# Mutating a nanobody against an Enteropneusta macrophage migration inhibitory factor-like protein

The target was a macrophage migration inhibitory factor-like protein from Enteropneusta.

Target sequence: MPVLTIFTNVSRDKIPSDSITTLTKLLVDLLQKDQKYISIHIRPDEMMGFNGTTDSCAHVTLVCIGKIGLEENKVYSKAIMEWLNTRLGIDATRMYISFISPERENIGYNYTTFAK

Starting nanobody sequence: EVQLVESGGGVVQPGGSLRLSCAASGFSISDYNMYWYRQAAGIERELIASIVIYDFTLYVDSVKGRFTISRDNSENTMYLQMNSLRAEDTGLYYCAARKRGSTGPLTEENYYWGQGTLVTVSS

Predicted complex (target, then binder):
Amino acid sequence: MPVLTIFTNVSRDKIPSDSITTLTKLLVDLLQKDQKYISIHIRPDEMMGFNGTTDSCAHVTLVCIGKIGLEENKVYSKAIMEWLNTRLGIDATRMYISFISPERENIGYNYTTFAK
Amino acid sequence: EVQLVESGGGVVQPGGSLRLSCAASGFSISDYNMYWYRQAAGIERELIASIVIYDFTLYVDSVKGRFTISRDNSENTMYLQMNSLRAEDTGLYYCAARKRGSTGPLTEENYYWGQGTLVTVSS
Repeated sequence: MPVLTIFTNVSRDKIPSDSITTLTKLLVDLLQKDQKYISIHIRPDEMMGFNGTTDSCAHVTLVCIGKIGLEENKVYSKAIMEWLNTRLGIDATRMYISFISPERENIGYNYTTFAK
Repeated sequence: EVQLVESGGGVVQPGGSLRLSCAASGFSISDYNMYWYRQAAGIERELIASIVIYDFTLYVDSVKGRFTISRDNSENTMYLQMNSLRAEDTGLYYCAARKRGSTGPLTEENYYWGQGTLVTVSS
């Protein structure tokens, strides 16, 4: 149910091989959601820019039913940007994170939705 | 050996306050996500408050604004300040710990647990 998508122009060979595992653990620690509902999508080698330059940058989306809000998102921004900085070498001023909290009926899973 | 010991439970009138403590030994709480659970008679334990990475705090709606989770890493102790107590807050309060960065599912089997401290809210 939490979905983290990372678009970056960092090359694939610079993406640590344990990135899916370490991001999953980070999201469990941040969101307190079971890892079985966490989906991670990393898209390296993208044609991207920030401030009109092609230096390393990232665009991130975190989709999560609930747990999205001003104070929460400040913590998520810090944690996710630290991961991107330490693991991918991307400066924090060259990232955006979009936070989206959809309604339960608008997320399909296991032949149905999260609306009960 | 790992141990969590709750204290500070007791009997209090509605509208009153209590402060629960969870003293840890055998590990440093600074490396752990820490939790308070509550169990009313005949009901499964429910998570009510968490203090997680970056000391980020999470609460269920029924206690938000009334309860405050905190920790003191130098005392290796976590706290729950409970204000504006209600009869429905009556129950056995447990602290729990899960090491950050652990593998595996987020299940109660993978937590360290205390024995619980009883809170009774009655006039």

Every structure and binding outcome here was computed by a prediction model, and none was measured.

## Trial 1: Leu106Gln

Leu106 sat in the binder's CDR3 (numbering is sequential along each chain). Its contacts were unknown, since the starting design could not be placed reliably on the target. Set against that design, Leu106Gln gave a predicted loss in affinity. The more polar variant had no reliable placement either, so contacts could not explain the loss.

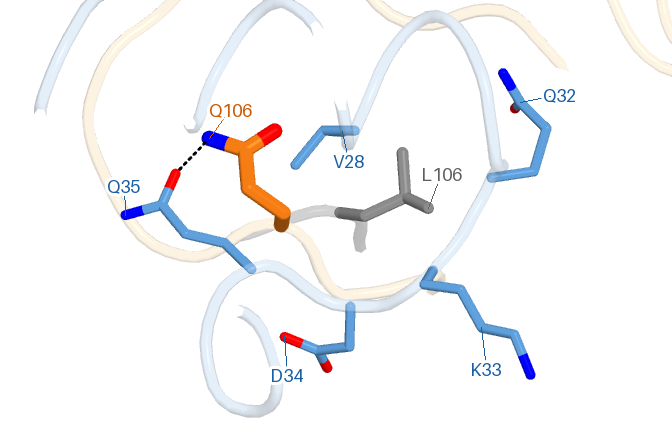
Binder mutation Leu106Gln, with the old side chain in gray, the new one in orange, and target Val28, Gln32, Lys33, Asp34 and Gln35 in blue. Each close-up shows one of several predicted models, with close polar atoms joined by dashes; the description keeps to bonds found in a majority of the models.

## Trial 2: Tyr35Phe + Leu106Lys

This pair removed a hydroxyl from CDR1 and added a positive charge to CDR3, at positions with no known partners. Given both, the binder was expected to bind worse than the starting design. Its position remained uncertain, and neither mutation could be singled out.

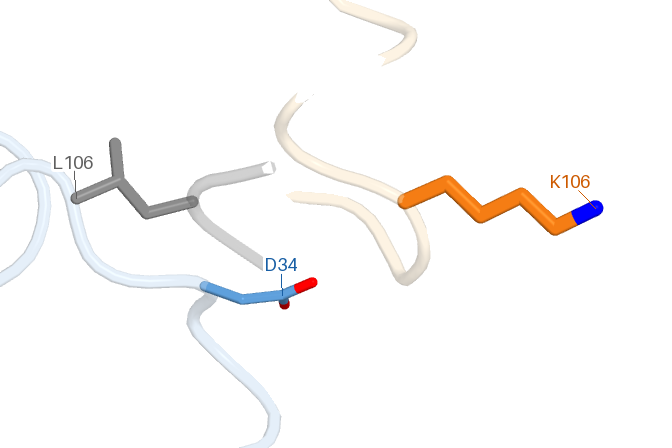
Leu106Lys beside target Asp34, with the old binder overlaid on the new pose.

## Trial 3: Val52Asn + Ser102Tyr

Val52 in CDR2 became polar and Ser102 in CDR3 became aromatic. Neither had assignable contacts. Predicted affinity decreased relative to the starting design, with no trustworthy interface to suggest why.

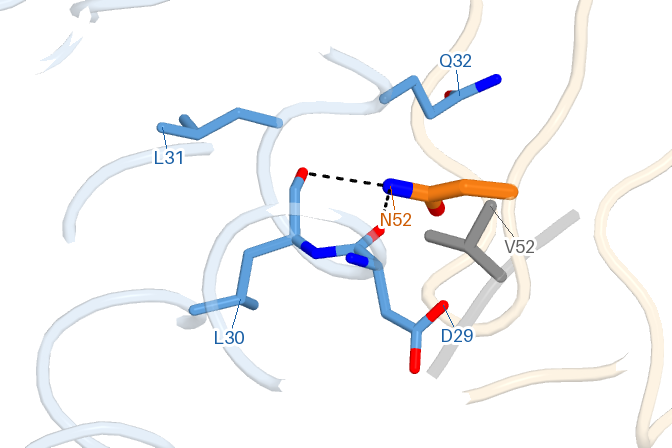
Val52Asn with target Asp29, Leu30, Leu31 and Gln32.

## Trial 4: Phe56Ile

Phe56 in CDR2, its partners also unknown, traded a flat ring for a branched aliphatic side chain. Following this mutation, the modelled complex showed impaired binding. The geometry was again too uncertain to interpret, and the starting design remained the current lead.

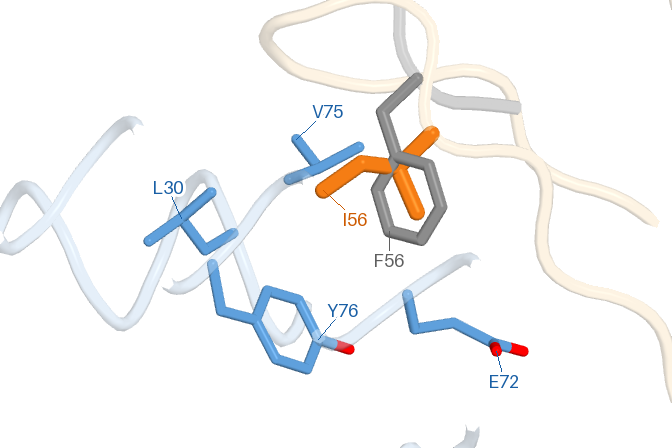
Phe56Ile with target Leu30, Glu72, Val75 and Tyr76.

## Trial 5: Val52Ile + Gly104Leu + Leu106Gln

Two larger hydrophobic side chains, at 52 in CDR2 and 104 in CDR3, accompanied the glutamine from trial 1. None of the old residues had defined contacts. The variant's predicted affinity came out ahead, and it became the current lead.

The binder now had a credible placement. Its Gln106 lay against the target's Gln32–Lys33–Asp34 loop, with a backbone hydrogen bond to Asp34. Binder Ile52 grazed target Asp29, Leu30, Gln32 and Val75, while binder Leu104 had no consistent partner. Because Leu106Gln alone had fared worse, the gain apparently needed at least one of the other mutations. Replacing a flexible glycine may have helped shape CDR3, but no variant isolated that effect.

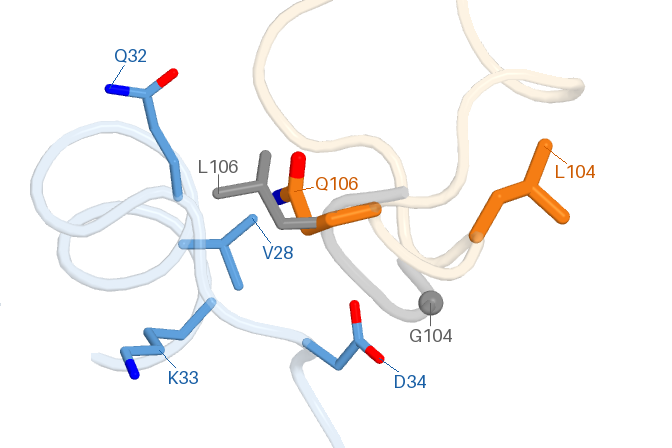
Leu106Gln and Gly104Leu with target Val28, Gln32, Lys33 and Asp34, the old binder overlaid on the new pose.

## Trial 6: Tyr35Phe + Ile52Leu + Arg98Lys

In the binder, Tyr35 rested against target Gln32 and hydrogen-bonded to it, Ile52 made its light contacts, and Arg98 in CDR3 brushed target Val28. The three mutations gave a large predicted loss in affinity and were dropped.

Although each looked conservative, the variant no longer settled into a reliable position. Phenylalanine lacks the hydroxyl needed for the bond to target Gln32, a plausible cause, though the other two changes may have contributed.

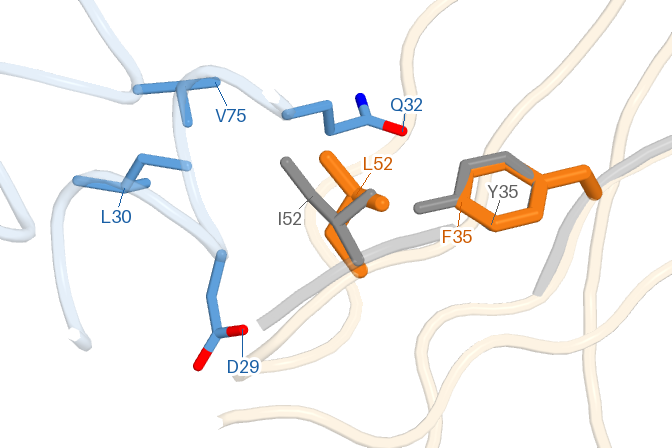
Ile52Leu and Tyr35Phe overlaid on the earlier pose, with target Asp29, Leu30, Gln32 and Val75.

## Trial 7: Asn33Asp + Ser50Asp + Ile52Met

Asn33 in CDR1 hydrogen-bonded to the backbone of target Asp29, and binder Ser50 and Ile52 both skimmed target Gln32. With these mutations, the binder was expected to bind far worse than the current lead.

No dependable complex emerged. Aspartate lacks asparagine's hydrogen-bond donor, and added negative charge near target Asp29 could have been repulsive. The methionine's share was unknown.

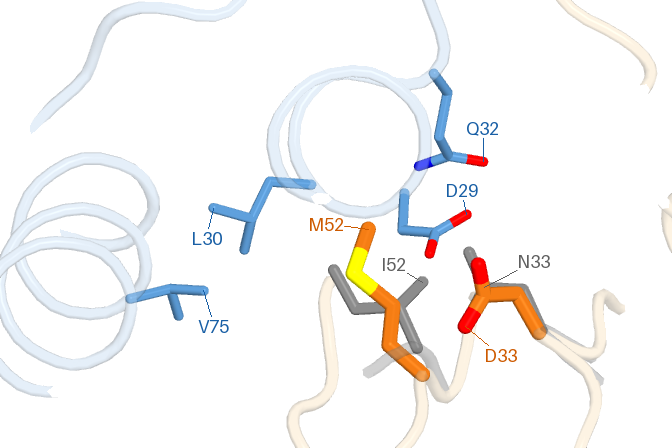
Ile52Met and Asn33Asp overlaid on the earlier pose, with target Asp29, Leu30, Gln32 and Val75.

## Trial 8: Ser50Ile + Phe56Asp

In CDR2, Ser50 lightly touched target Gln32, and Phe56 lay against target Val75 and Lys78. Computed affinity fell far below that of the current lead, and the binder's placement became uncertain. A carboxylate is a poor partner for a valine, and isoleucine may have crowded the space near target Gln32. Either could account for the result.

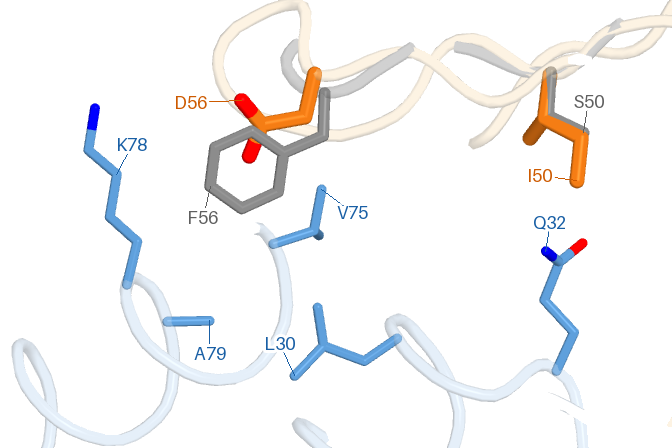
Phe56Asp and Ser50Ile overlaid on the earlier pose, with target Leu30, Gln32, Val75, Lys78 and Ala79.

## Trial 9: Ile52Val + Tyr54Phe + Arg98Thr

Binder Ile52, with its glancing contacts, reverted to valine. Tyr54 in CDR2, which leaned on target Ala79, lost its hydroxyl, and binder Arg98, beside target Val28, lost its length and charge. Following these mutations, modelled binding was severely impaired.

No new contacts could be trusted. As in trial 6, positions 52 and 98 had both changed, so one or both may matter more than their light contacts suggest.

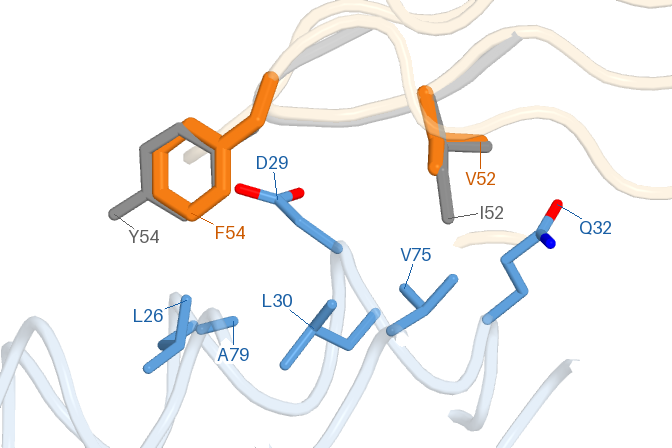
Tyr54Phe and Ile52Val overlaid on the earlier pose, with target Asp29, Leu30, Gln32, Val75 and Ala79.

## Trial 10: Phe56Ser + Leu58Arg + Gly101Gln

In CDR2, Phe56 covered target Val75 and Lys78, and Leu58 met target Glu72. Gly101 in CDR3 made a backbone hydrogen bond to target Asp29. The variant's predicted affinity came out about even, so the current lead stayed.

Binder Ser56 kept only target Val75, while binder Arg58 hydrogen-bonded to the backbone of target Leu30. Binder Gln101 retained the backbone bond, added a side-chain bond to target Asp29 and reached target Lys25. Elsewhere, binder Arg98 formed a salt bridge with target Asp29, and binder Tyr54 contacted target Lys78 and hydrogen-bonded to target Glu82.

In exchange, binder Ile53 and Thr103 lost their packing against target Leu30 and Gln35, respectively, and binder Gln106 lost its bond to target Asp34. The gains and losses probably cancelled.

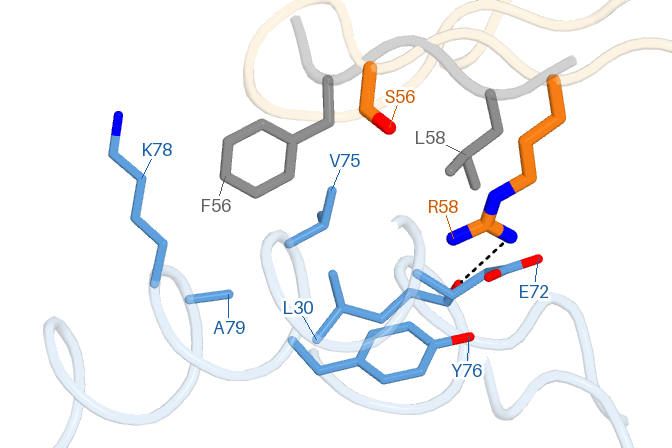
Leu58Arg and Phe56Ser with target Leu30, Glu72, Val75, Lys78 and Ala79.

## Trial 11: Gln106Ala

Binder Gln106 lay along target Gln32, Lys33 and Asp34. Trimming it to alanine gave a predicted loss in affinity and left the complex poorly defined. Alanine can still make backbone hydrogen bonds, so the loss suggested that the longer side chain's packing mattered in this design.

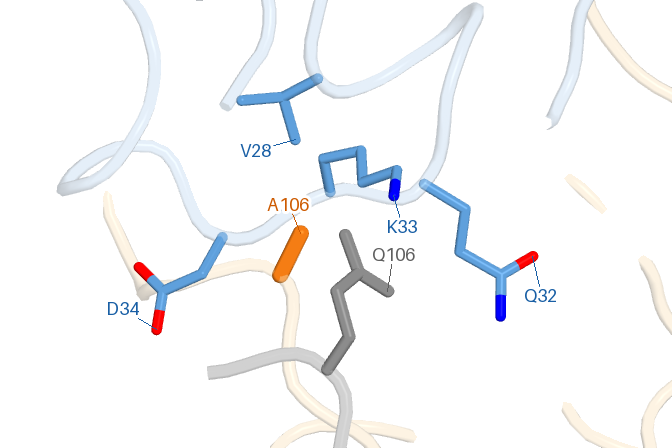
Gln106Ala with target Val28, Gln32, Lys33 and Asp34.

## Trial 12: Gln106Asp

The same loop-facing glutamine became shorter and acidic. Given this mutation, the binder was expected to bind worse than the current lead, and it could not be positioned reliably. Reduced reach or repulsion from target Asp34 may have outweighed any attraction to target Lys33.

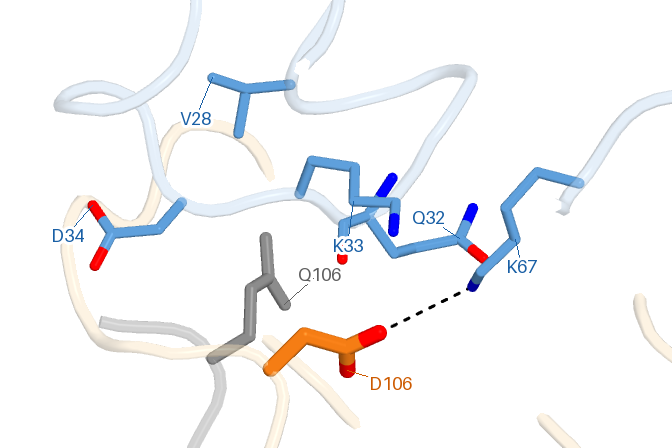
Gln106Asp with target Val28, Gln32, Lys33, Asp34 and Lys67.

## Trial 13: Phe56Tyr + Arg100Ile

Binder Phe56 sat on target Val75 and Lys78, and Arg100 in CDR3 pressed against target Asp29. Predicted affinity increased greatly, making this variant the current lead.

Binder Tyr56 kept the ring's contacts, extended them to target Ala79 and hydrogen-bonded to that residue's backbone. Binder Ile100 only brushed target Asp29, and binder Asn33 switched its bond from that aspartate's backbone to its side chain. Framework Tyr37 gained a hydrogen bond to target Gln32, binder Leu58 reached target Val75, and binder Tyr54 left target Ala79.

Tyrosine plausibly suited this helix by pairing a packing surface with a polar tip, while removing the arginine may have let its neighbours resettle. Neither mutation was tested alone.

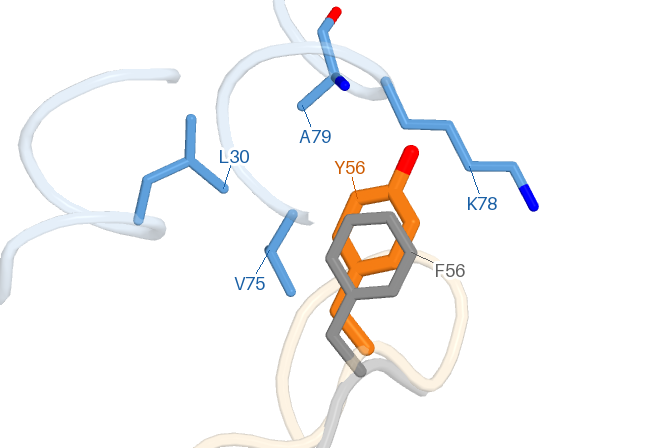
Phe56Tyr with target Leu30, Val75, Lys78 and Ala79.

## Trial 14: Tyr54Glu

By now, Tyr54 in CDR2 had no consistent contact with the target. Following Tyr54Glu, the modelled complex showed improved binding, and the variant became the current lead.

Glu54 had no steady partner either, so direct contacts did not explain the gain. Glutamate may simply have suited an exposed position better than an aromatic ring.

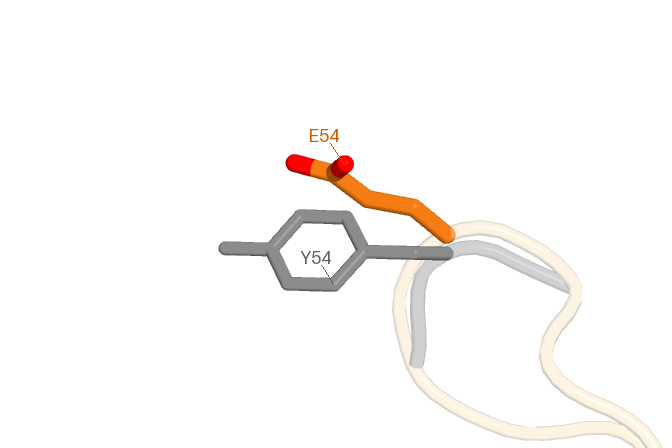
Tyr54Glu, with no target residue close enough to be drawn.

## Trial 15: Tyr56Phe + Ser102Thr + Gln106Leu

Binder Tyr56 covered target Val75, Lys78 and Ala79, though its hydrogen bond no longer appeared in the current lead. In CDR3, Ser102 grazed target Val28 and Asp29, and Gln106 lined the target's Gln32–Asp34 loop. The variant's predicted affinity came out behind, and it was not kept.

Binder Phe56 and Leu106 preserved their predecessors' contacts, while binder Thr102 grazed only target Val28. So small a difference hardly explained the loss. Reduced polarity at 56 or 106, or branching at 102, might have been responsible.

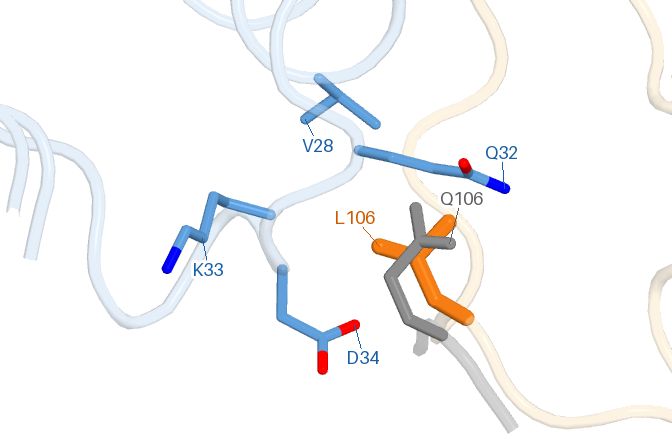
Gln106Leu with target Val28, Gln32, Lys33 and Asp34.

## Trial 16: Tyr56Trp + Gly101Glu + Tyr111His

Binder Tyr56 lay on target Val75, Lys78 and Ala79. In CDR3, the Gly101 backbone hydrogen-bonded to target Asp29, and Tyr111 to target Gln32. The mutations produced a large predicted loss in affinity, with no credible placement.

Tryptophan may have been too bulky, and histidine too short to keep the bond. Position 101 had accepted glutamine in trial 10, so any trouble there more likely came from charge near target Asp29 than from size.

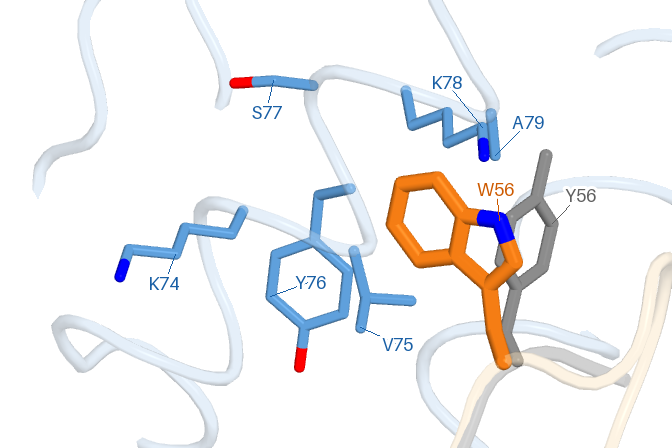
Tyr56Trp overlaid on the earlier pose, with target residues Lys74 through Ala79.

## Trial 17: Tyr59Trp + Arg98Glu + Tyr111Trp

Tyr59 in CDR2 skimmed target Glu72, binder Arg98 brushed target Val28, and binder Tyr111 hydrogen-bonded to target Gln32. With all three mutated, the binder was expected to bind far worse, and the current lead stood.

The complex was too uncertain to read. Tryptophan at 111 would remove the hydroxyl serving target Gln32, and glutamate at 98 could repel target Asp29, but the effects could not be separated.

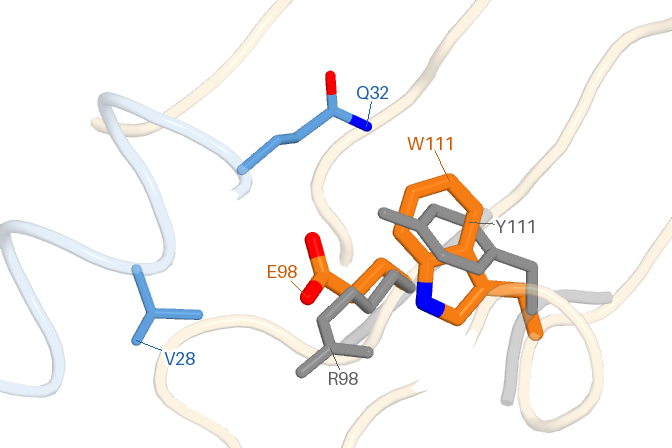
Arg98Glu and Tyr111Trp overlaid on the earlier pose, with target Val28 and Gln32.

## The final design and what the target wants

The best design came from trial 14 and was predicted to bind far better than the start, with a confidently modelled interface. It carried Val52Ile + Tyr54Glu + Phe56Tyr + Arg100Ile + Gly104Leu + Leu106Gln.

Final sequence: EVQLVESGGGVVQPGGSLRLSCAASGFSISDYNMYWYRQAAGIERELIASIIIEDYTLYVDSVKGRFTISRDNSENTMYLQMNSLRAEDTGLYYCAARKIGSTLPQTEENYYWGQGTLVTVSS

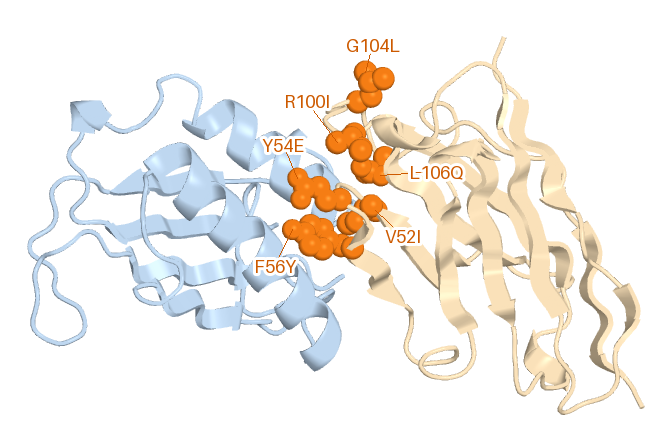
The whole final complex, with the target in pale blue, the binder in pale orange and the side chains that differ from the start as orange spheres.

Around the target's loop, the predictions favored neutral polar side chains. Binder Tyr35 packed against target Gln32, while binder Tyr37 and Tyr111 hydrogen-bonded to it. Binder Thr103 bonded to target Gln35, and binder Gln106 lay along target Gln32–Asp34, although this glutamine was favored only alongside other mutations. Nearby, target Asp29 took hydrogen bonds from binder Asn33 and the Gly101 backbone.

Against the helices, they favored hydrophobic and aromatic CDR2 residues: Ile52 and Ile53 on target Leu30, Leu58 on target Glu72 and Val75, and Tyr56 across target Val75, Lys78 and Ala79. Framework Lys64 formed a salt bridge with target Glu72, which also lay near the like-charged binder Asp61. At binder position 54, glutamate was preferred to tyrosine despite making no steady contact.

The predictions disfavored alanine or aspartate at binder position 106. With less certainty, since these changes came in groups, they also argued against acidic residues at 33, 50, 56, 98 or 101, tryptophan at 56, 59 or 111, and replacing Ile52, Arg98 or the binder tyrosines at 35 and 111.